Target: flagellar protein FliT from Pandoraea, MNSATELLSHYELIAGLTQNMLRAARDGDWDGLIELEKQYRARVDELKPVDAQVPLDDSQRARKHAVIRRILDDDARIRDLATPHLMHLDRLLRSSHQRRALQEAYGNSR
Starting binder, a 75-residue minibinder: QELTLNDLAKGRLLRVERDEDGNVVFTFRLPDDDDDDDDDDEDLLILIYNPKTKTWKAYLKINGVIFYEVEVPAQ

A model of the two together, with the target as the first chain:
């Protein structure tokens, strides 16, 4: 991966994978979702050794940020399939500090 | 505040797989708010979807131990 254009194209490919994963989950295409998740992980792993080595200008950096935000939004929406029913766990889902406090209280009560 | 590749690599959905009963099992990493010390195990949200009943079950796994279990009604 040698250029900013090639790098950003790989980020867009990953964003397409997460869009397809969300659609598969909504449609109940579970075997498709499982395959897409494997492809997503493989593509992210391909970027790890090269991402920091490709210089980006300000416009390209902004585009990279926007694509990453779209990917993370789709990931959160997949999780949201059950989240409305888990609202009583909201603090624990959002805060590692609250999760650790729970663990300490449990351990100390023994 | 800057989003990076590390945010994708530490992405929230770690895996999706079927179990032996045909359920769909999602494993999500829960966010790290920098209060954690050196912890070998990730905090996880594990969602299990039963396509026969269209119901969800959710588990919170904290430091390798399942601390919370709830059954989620169908949407």
């Amino acid at each position: 991966m040698n250029s900013a254009t090639e790098l950003l194209s790989h980020y867009e490919l990953i964003a397409g994978l997460t869009q397809n994963m969300l659609r598969a989950a909504r449609d109940g295409d579970w075997d498709g979702l499982i395959e897409l998740e494997k492809q997503y992980r493989a593509r992210v792993d391909e970027l790890k050794p090269v991402d920091a080595q490709v210089p980006l200008d300000d416009s390209q950096r902004a585009r990279k940020h926007a694509v990453i935000r779209r990917i993370l939004d789709d990931d959160a929406r997949i999780r949201d399939l059950a989240t409305p029913h888990l609202m009583h766990l909201d603090r624990l889902l959002r805060s590692s500090h609250q999760r650790r406090a729970l663990q300490e209280a449990y351990g100390n009560s023994r | 505040q800057e989003l990076t590749l590390n945010d994708l690599a530490k992405g929230r959905l770690l895996r999706v797989e079927r179990d032996e009963d045909g359920n769909v099992v999602f494993t999500f990493r829960l966010p790290d708010d920098d209060d954690d010390d050196d912890d070998d195990d990730e905090d996880l949200l594990i969602l299990i979807y039963n396509p026969k009943t269209k119901t969800w079950k959710a588990y919170l796994k904290i430091n390798g131990v399942i601390f919370y279990e709830v059954e989620v009604p169908a949407q």

None of these binders has been made or tested in a lab; the structures and the binding effects alike are computed predictions.

**Variant 1: R12F, L30F, P31S, P73E**

Changing R12 to F, L30 to F, P31 to S and P73 to E together is predicted to leave binding about where it was, so the starting design remains the reference. R12 sits in a loop, its backbone hydrogen-bonded to the target's D75 and its positive charge close to the target's R79. F12 keeps that hydrogen bond and now lies against D75, A76 and R79. F30 trades R99 for R94 while staying on L93, but S31 loses the backbone hydrogen bond to R99. The binding pose also shifts, and binder D43 loses its salt bridges with R99 and R100. New aromatic contact and lost charge pairing may roughly offset each other.

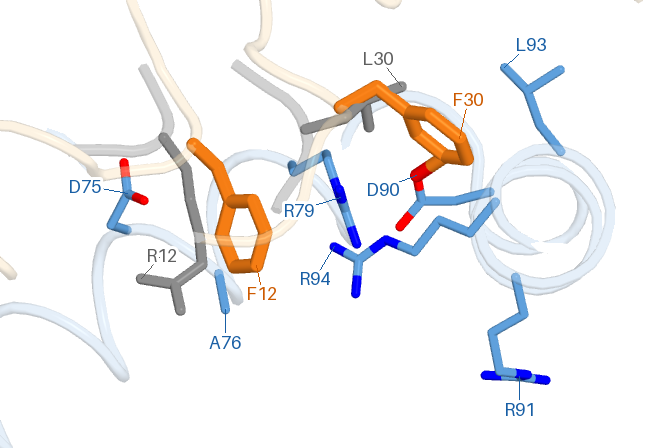
Close-up of R12F and L30F, with the old side chains in gray, the new ones in orange and target residues such as D75, R79, L93 and R94 in blue. Here and below, any dashes link polar atoms that lie close in one sampled model; only those that persist from model to model count as bonds in the text.

**Variant 2: V70L**

The single substitution V70L, on the last strand, is predicted to be tolerated, with no real change in binding; the reference stays put. V70 only grazes the target's H88 and L89, while L70 settles properly against L89. Elsewhere, binder L60 loses its contact with the target's L92. The longer greasy side chain gains a neighbor, but probably at the rim of the interface, where little is at stake.

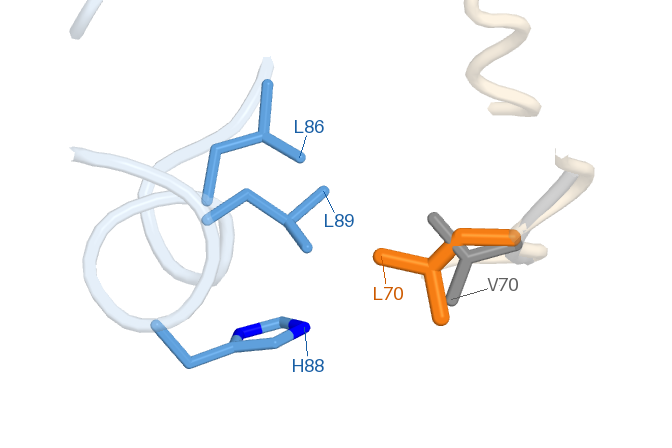
Close-up of V70L beside the target's L86, H88 and L89.

**Variant 3: E2I, R18V, P51I**

Putting I at E2, V at R18 and I at P51 is predicted to be severely damaging, and the reference is kept. In the reference, R18 on the first strand lies against the target's W30 and forms a salt bridge with D31. E2 and P51, both in loops, make only marginal contact, with R61 and H65 and with W30 respectively. The variant has no reliable predicted pose, so its new contacts can't be read. One plausible factor is that valine has no charge with which to pair with D31, but the three substitutions aren't separated.

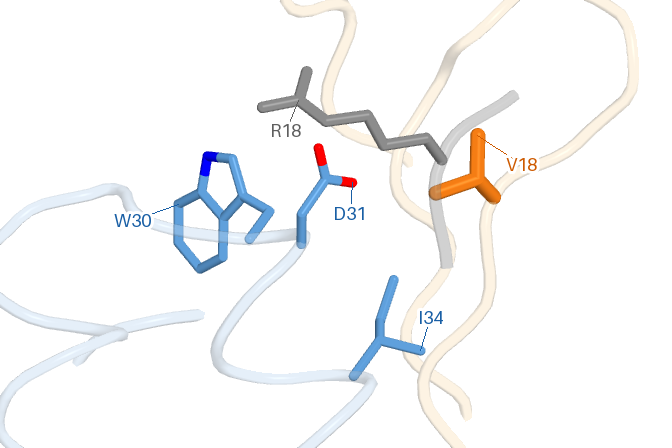
Close-up of R18V near the target's W30, D31 and I34.

**Variant 4: E2W, R15L, R18D**

With W at E2, L at R15 and D at R18, the variant is predicted to diminish binding, and the reference doesn't change. W2 does gain contact, lying against the target's R61, A62 and H65. L15 stays on the fringe of E37 and R41, just as R15 does. D18 gives up W30 and the salt bridge with D31 and touches I34 instead. An acid facing D31 is likely unfavorable, since like charges repel. Binder L30, P31 and D43 also lose contacts with R99, so R18D can't take all the blame.

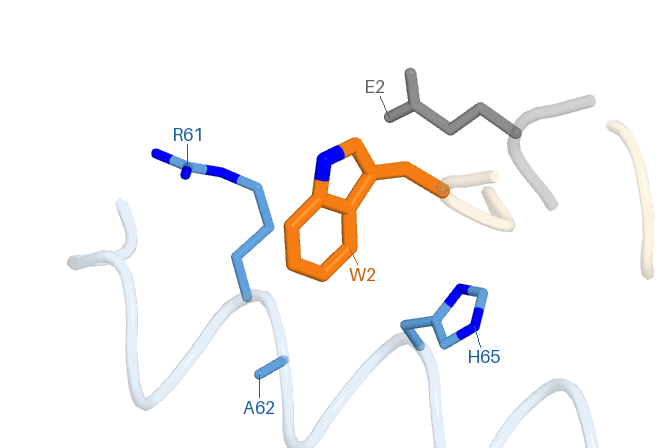
Close-up of E2W near the target's R61, A62 and H65.

**Variant 5: L3M, F28I, D35N**

Replacing L3 with M, F28 with I and D35 with N is predicted to be damaging, so the same reference goes forward. L3, in the N-terminal loop, covers the target's I68, R69 and L72. M3 drops L72, but picks up H65 along with a backbone hydrogen bond to it. On the second strand, F28 touches I78 and R79, whereas I28 keeps only R79. Residue 35 has no lasting target contact either way. The pose shifts too, and L30 and D43 lose their contacts with L93 and R99. The smaller, non-aromatic side chain at 28 may cover the target less well, though nothing here isolates it.

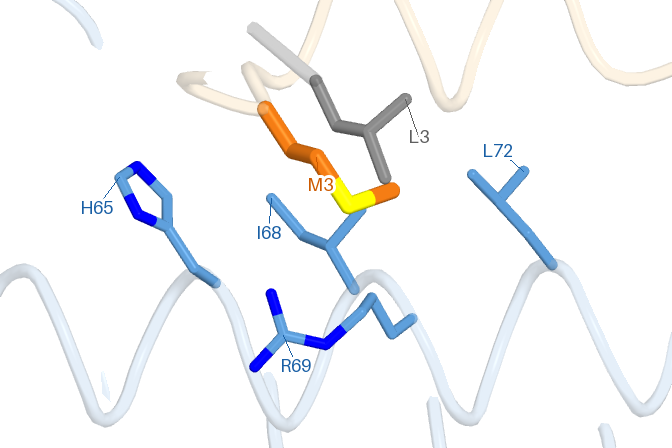
Close-up of L3M around the target's H65, I68, R69 and L72.

**Variant 6: E42L, Y59F, V70A**

The trio E42L, Y59F and V70A is predicted to be tolerated: binding is essentially level, and the reference remains. Residues 42 (loop) and 59 (fourth strand) don't contact the target steadily before or after. V70 only grazes H88 and L89, and A70 loses even that. Binder A74 gains a backbone hydrogen bond to the target's H85, while L30, P31 and D43 lose contacts with R99. A flat result makes sense if these three side chains contribute little to begin with.

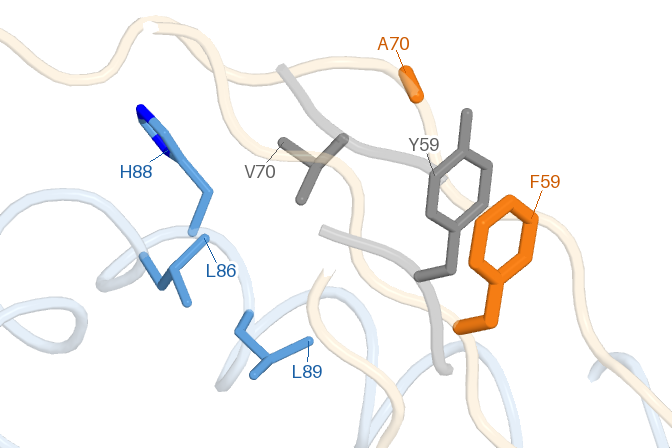
Close-up of V70A and Y59F near the target's L86, H88 and L89.

**Variant 7: E2Y**

On its own, E2Y is predicted to make no meaningful difference, and the reference is unchanged. E2 sits near the N-terminus, at the edge of the target's R61 and H65. Y2 makes firmer contact with H65. That extra aromatic contact apparently isn't worth much here, perhaps because the position is peripheral.

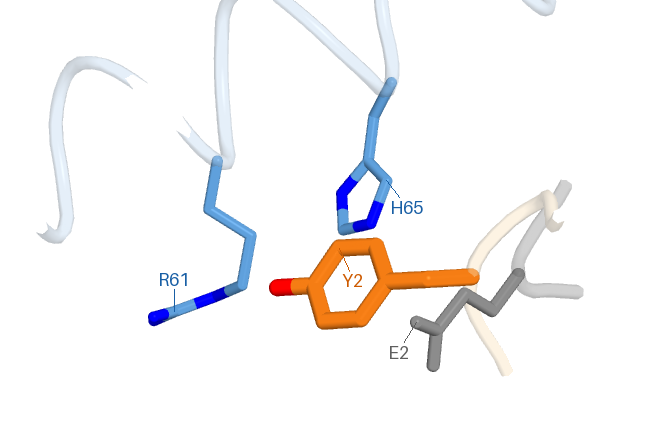
Close-up of E2Y near the target's R61 and H65.

**Variant 8: L3Y, L5F, V16F, L60Y**

Four larger aromatics, Y at L3, F at L5, F at V16 and Y at L60, are together predicted to diminish binding drastically; the reference holds. In the reference, L3 covers I68, R69 and L72 of the target; L5, on the helix, sits among Y11, L47, K48 and D51; V16 lies on L33, I34 and E37; and L60 touches L92. The variant's pose isn't reliable enough to show where the new rings go. Too much added bulk at once is a reasonable guess, but the culprit could be any one of them or the combination.

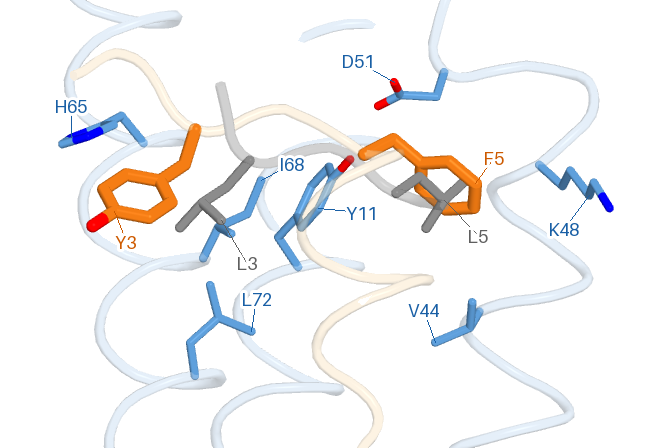
Close-up of L5F and L3Y, with target residues including Y11, V44, K48, I68 and L72.

**Variant 9: L3Y, P51L**

L3Y paired with P51L is predicted to be tolerated, with binding about the same and no new reference. Y3 stays on the target's R69 and L72 but leaves I68. L51, in a loop, only brushes W30, as P51 does. Binder L47 gains T83, and L60 loses L92. Tyrosine probably works at position 3 because it is still largely a flat, greasy surface.

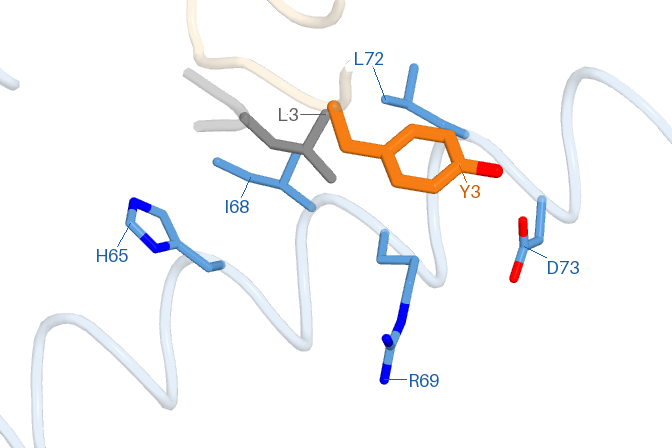
Close-up of L3Y near the target's H65, I68, R69, L72 and D73.

**Variant 10: L5F, V65K, F67Y, Y68F**

Combining L5F, V65K, F67Y and Y68F is predicted to boost binding, and this variant becomes the new reference. F5 keeps the target's L47, K48 and D51 and swaps Y11 for V44. Its helix neighbor L8 moves off I68 and L72 toward Y40 and V44. On the last strand, Y67 stays against Y106 but gives up L102 and Q103. K65 has no steady target contact, and F68 loses a marginal one with L89. The larger ring of F5 may fill the greasy surface near V44 and L47 better, but the four substitutions share the credit.

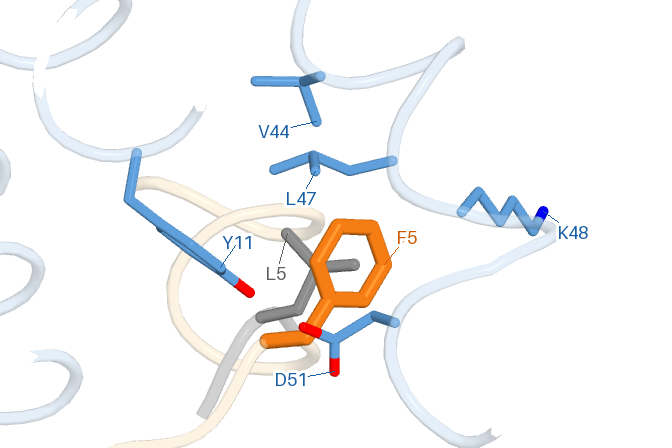
Close-up of L5F among the target's Y11, V44, L47, K48 and D51.

**Variant 11: L47T, P51E**

Substituting T for L47 and E for P51 is predicted to be advantageous, and the pair is carried forward in a new reference. On the third strand, L47 lies against the target's R79 and A82; the side chain of T47 instead hydrogen-bonds to the backbone of A82. E51 now rests on W30, where P51 has no steady contact in this reference. R12 also regains its backbone hydrogen bond to D75. A likely contributor is that threonine's hydroxyl can satisfy a polar backbone group, which leucine can't, although P51E may matter as much.

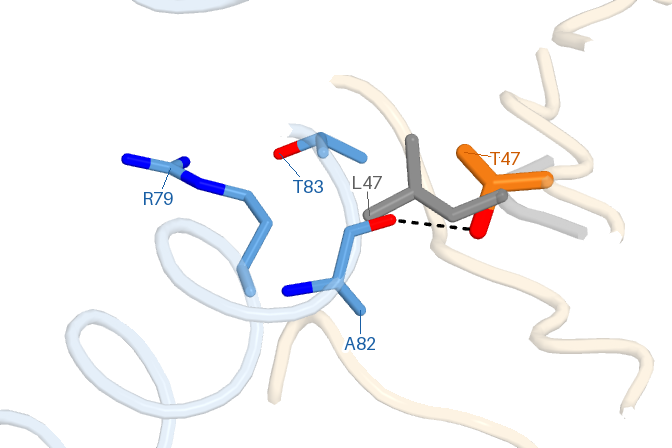
Close-up of L47T near the target's R79, A82 and T83.

**Variant 12: Q1M, L45D**

Q1M with L45D is predicted to diminish binding, so the reference stays as it is. M1 gains a backbone hydrogen bond to the target's H65. L45, on the third strand, sits against L86, while D45 only skims T83 and H85. Binder Y67 also loses Q103. A charged aspartate is a poor substitute for leucine beside a greasy residue like L86, which probably outweighs the gain at position 1.

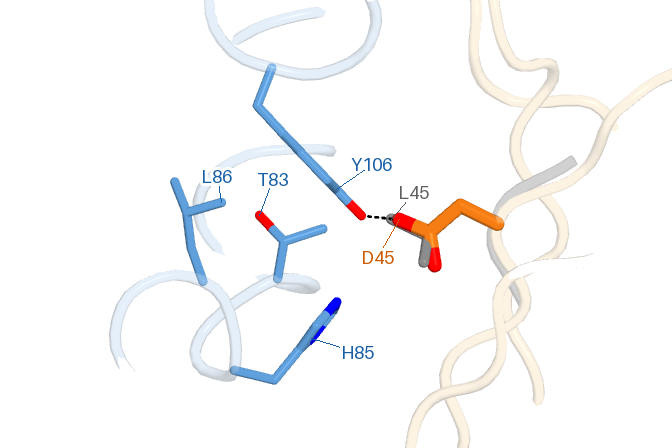
Close-up of L45D near the target's T83, H85, L86 and Y106.

**Variant 13: L14Q, R15L, V24L, L60V**

Q at L14, L at R15, L at V24 and V at L60 are together predicted to be damaging, and the reference is retained. L14, on the first strand, has a backbone hydrogen bond to the target's R41, which Q14 loses. L15 remains marginal beside E37, L24 still covers W30, and V60 still touches L93. The contacts change too little to explain the drop convincingly.

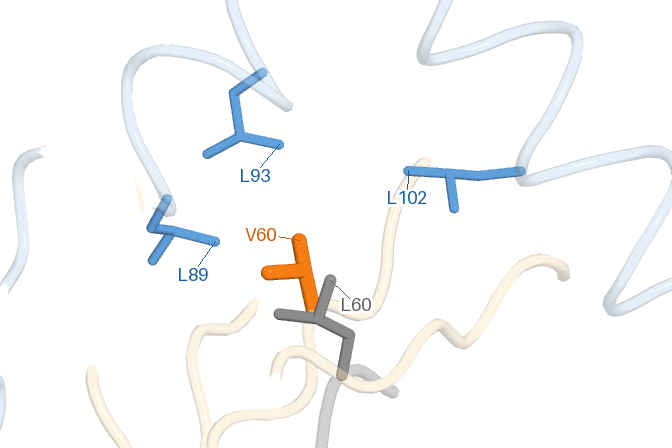
Close-up of L60V near the target's L89, L93 and L102.

**Variant 14: R12Y**

Alone, R12Y is predicted to boost binding, and it sets the new reference. Y12 keeps the backbone hydrogen bond to the target's D75 and spreads over D75, A76 and R79. Binder L30 and P31 gain L93 and R94, and D43 gains a salt bridge with R100. Removing a positive charge from beside R79 while adding an aromatic surface likely helps. R12F does the same in the first variant without a net gain, but there it comes with three other substitutions and lost salt bridges.

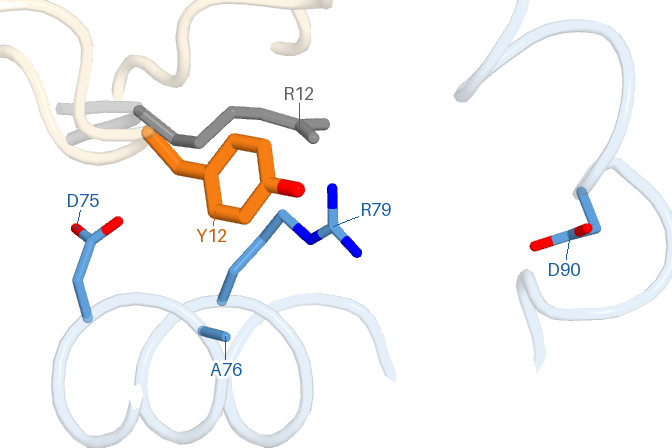
Close-up of R12Y near the target's D75, A76, R79 and D90.

**Variant 15: G11R, L14K, E69V**

The set G11R, L14K and E69V is predicted to be advantageous and becomes the reference. G11, in the loop before the first strand, barely reaches L72 and D75. R11 forms salt bridges with the target's E37 and D75 and also lies against Y40. K14 loses the backbone hydrogen bond to R41, and V69 only grazes L89. R15 moves against R41, a contact between like charges. The best-supported inference is that a positive charge at 11 suits this acidic pair, though the other two substitutions come along untested.

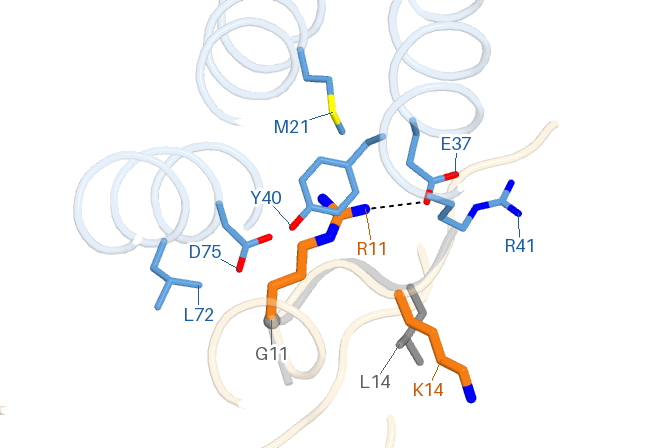
Close-up of G11R and L14K, with target residues including E37, Y40, R41 and D75.

**Variant 16: L13K**

L13K by itself is predicted to be damaging, and the reference stays. L13 holds the target's D75 through a backbone hydrogen bond, and K13 has no steady contact at all. The neighbors suffer as well: R11 loses its salt bridge with E37, and Y12 loses its backbone hydrogen bond to D75 and its contact there. K14 does gain a salt bridge with D75. That new charge pair probably doesn't make up for the disrupted loop.

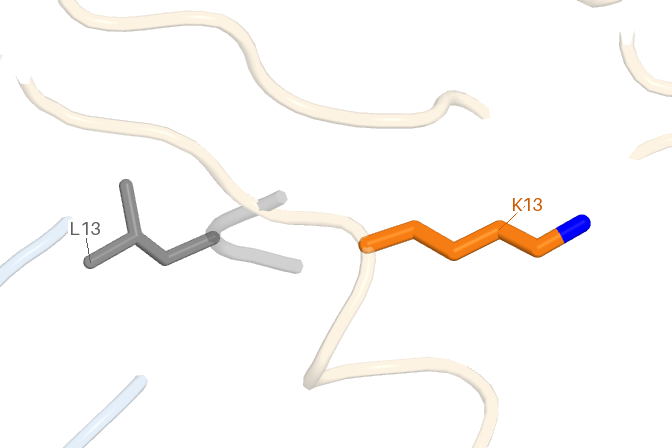
Close-up of L13K, with the old binder laid onto the new pose and no target residue close enough to be drawn.

**Variant 17: V70A**

Tried singly, V70A is predicted to be tolerated, with binding about level and the reference kept. V70 sits against the target's L86 in this reference, and so does A70. Binder D43 loses its salt bridge with R100. The smaller side chain evidently still suffices for this modest greasy contact.

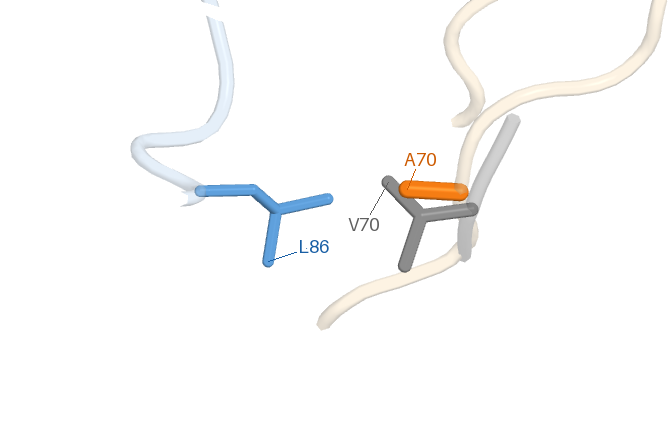
Close-up of V70A beside the target's L86.

**Variant 18: E2S, V16K, V24L, Q75H**

S at E2, K at V16, L at V24 and H at Q75 are jointly predicted to diminish binding severely, and the reference stands. V16 lies on the target's L33, I34 and E37, and V24 covers W30. E2 just reaches H65, and Q75 touches nothing steadily. The variant's pose is unreliable, so its contacts can't be compared. A charged lysine placed against L33 and I34 is a likely problem, even with E37 nearby, but it isn't tested alone.

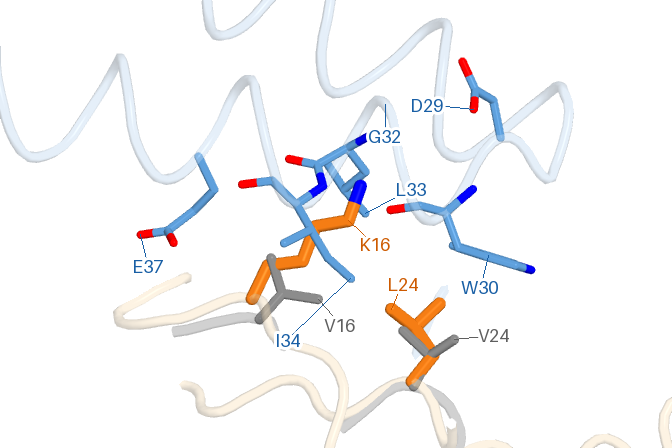
Close-up of V16K and V24L, with the variant laid onto the earlier design's pose, near target residues including W30, L33, I34 and E37.

**The final design**

The best design overall is the G11R, L14K, E69V variant, which also carries the substitutions from the two combined steps before R12Y, and R12Y itself. It is predicted to bind far better than the starting design.

Final sequence: QELTFNDLAKRYLKRVERDEDGNVVFTFRLPDDDDDDDDDDEDLLITIYNEKTKTWKAYLKINGKIYFVVEVPAQ

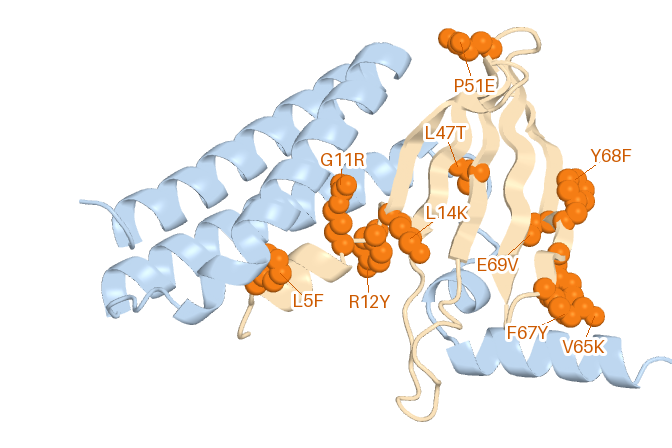
The whole final complex, with the target in pale blue, the binder in pale orange and the side chains that differ from the start as orange spheres.

**What this target wants from a binder**

The predictions favor a loop at binder positions 11 to 13 that grips the target's D75: a positive side chain at 11 to pair with E37 and D75, an aromatic at 12 beside R79, and leucine at 13, where lysine alone is damaging. R12Y is the one gain seen in isolation; the benefit of G11R comes in company.

Around it, greasy contacts matter. Position 3 accepts leucine, and tyrosine in one pairing, against R69 and L72. Phenylalanine at 5 appears in both a gain and a severe loss, so it seems to depend on its partners. Keeping V16 on L33 and I34, and L45 near L86 and L93, looks prudent: every variant that changes them does worse, though always alongside other substitutions. The same holds for R18, whose positive charge pairs with D31. At 47, threonine reaching the backbone of A82 is favored, again as part of a pair.

Binder D43 sits near the target's R99 and R100, where an acid makes chemical sense, but it is never substituted, and some variants lose those contacts without a predicted penalty. Positions 2 and 70 look forgiving when changed singly to tyrosine and to leucine or alanine, so they are weak places to look for gains.

What to avoid, on these predictions, is an acid near D31, a charge against the greasy patches, and several bulky changes at once.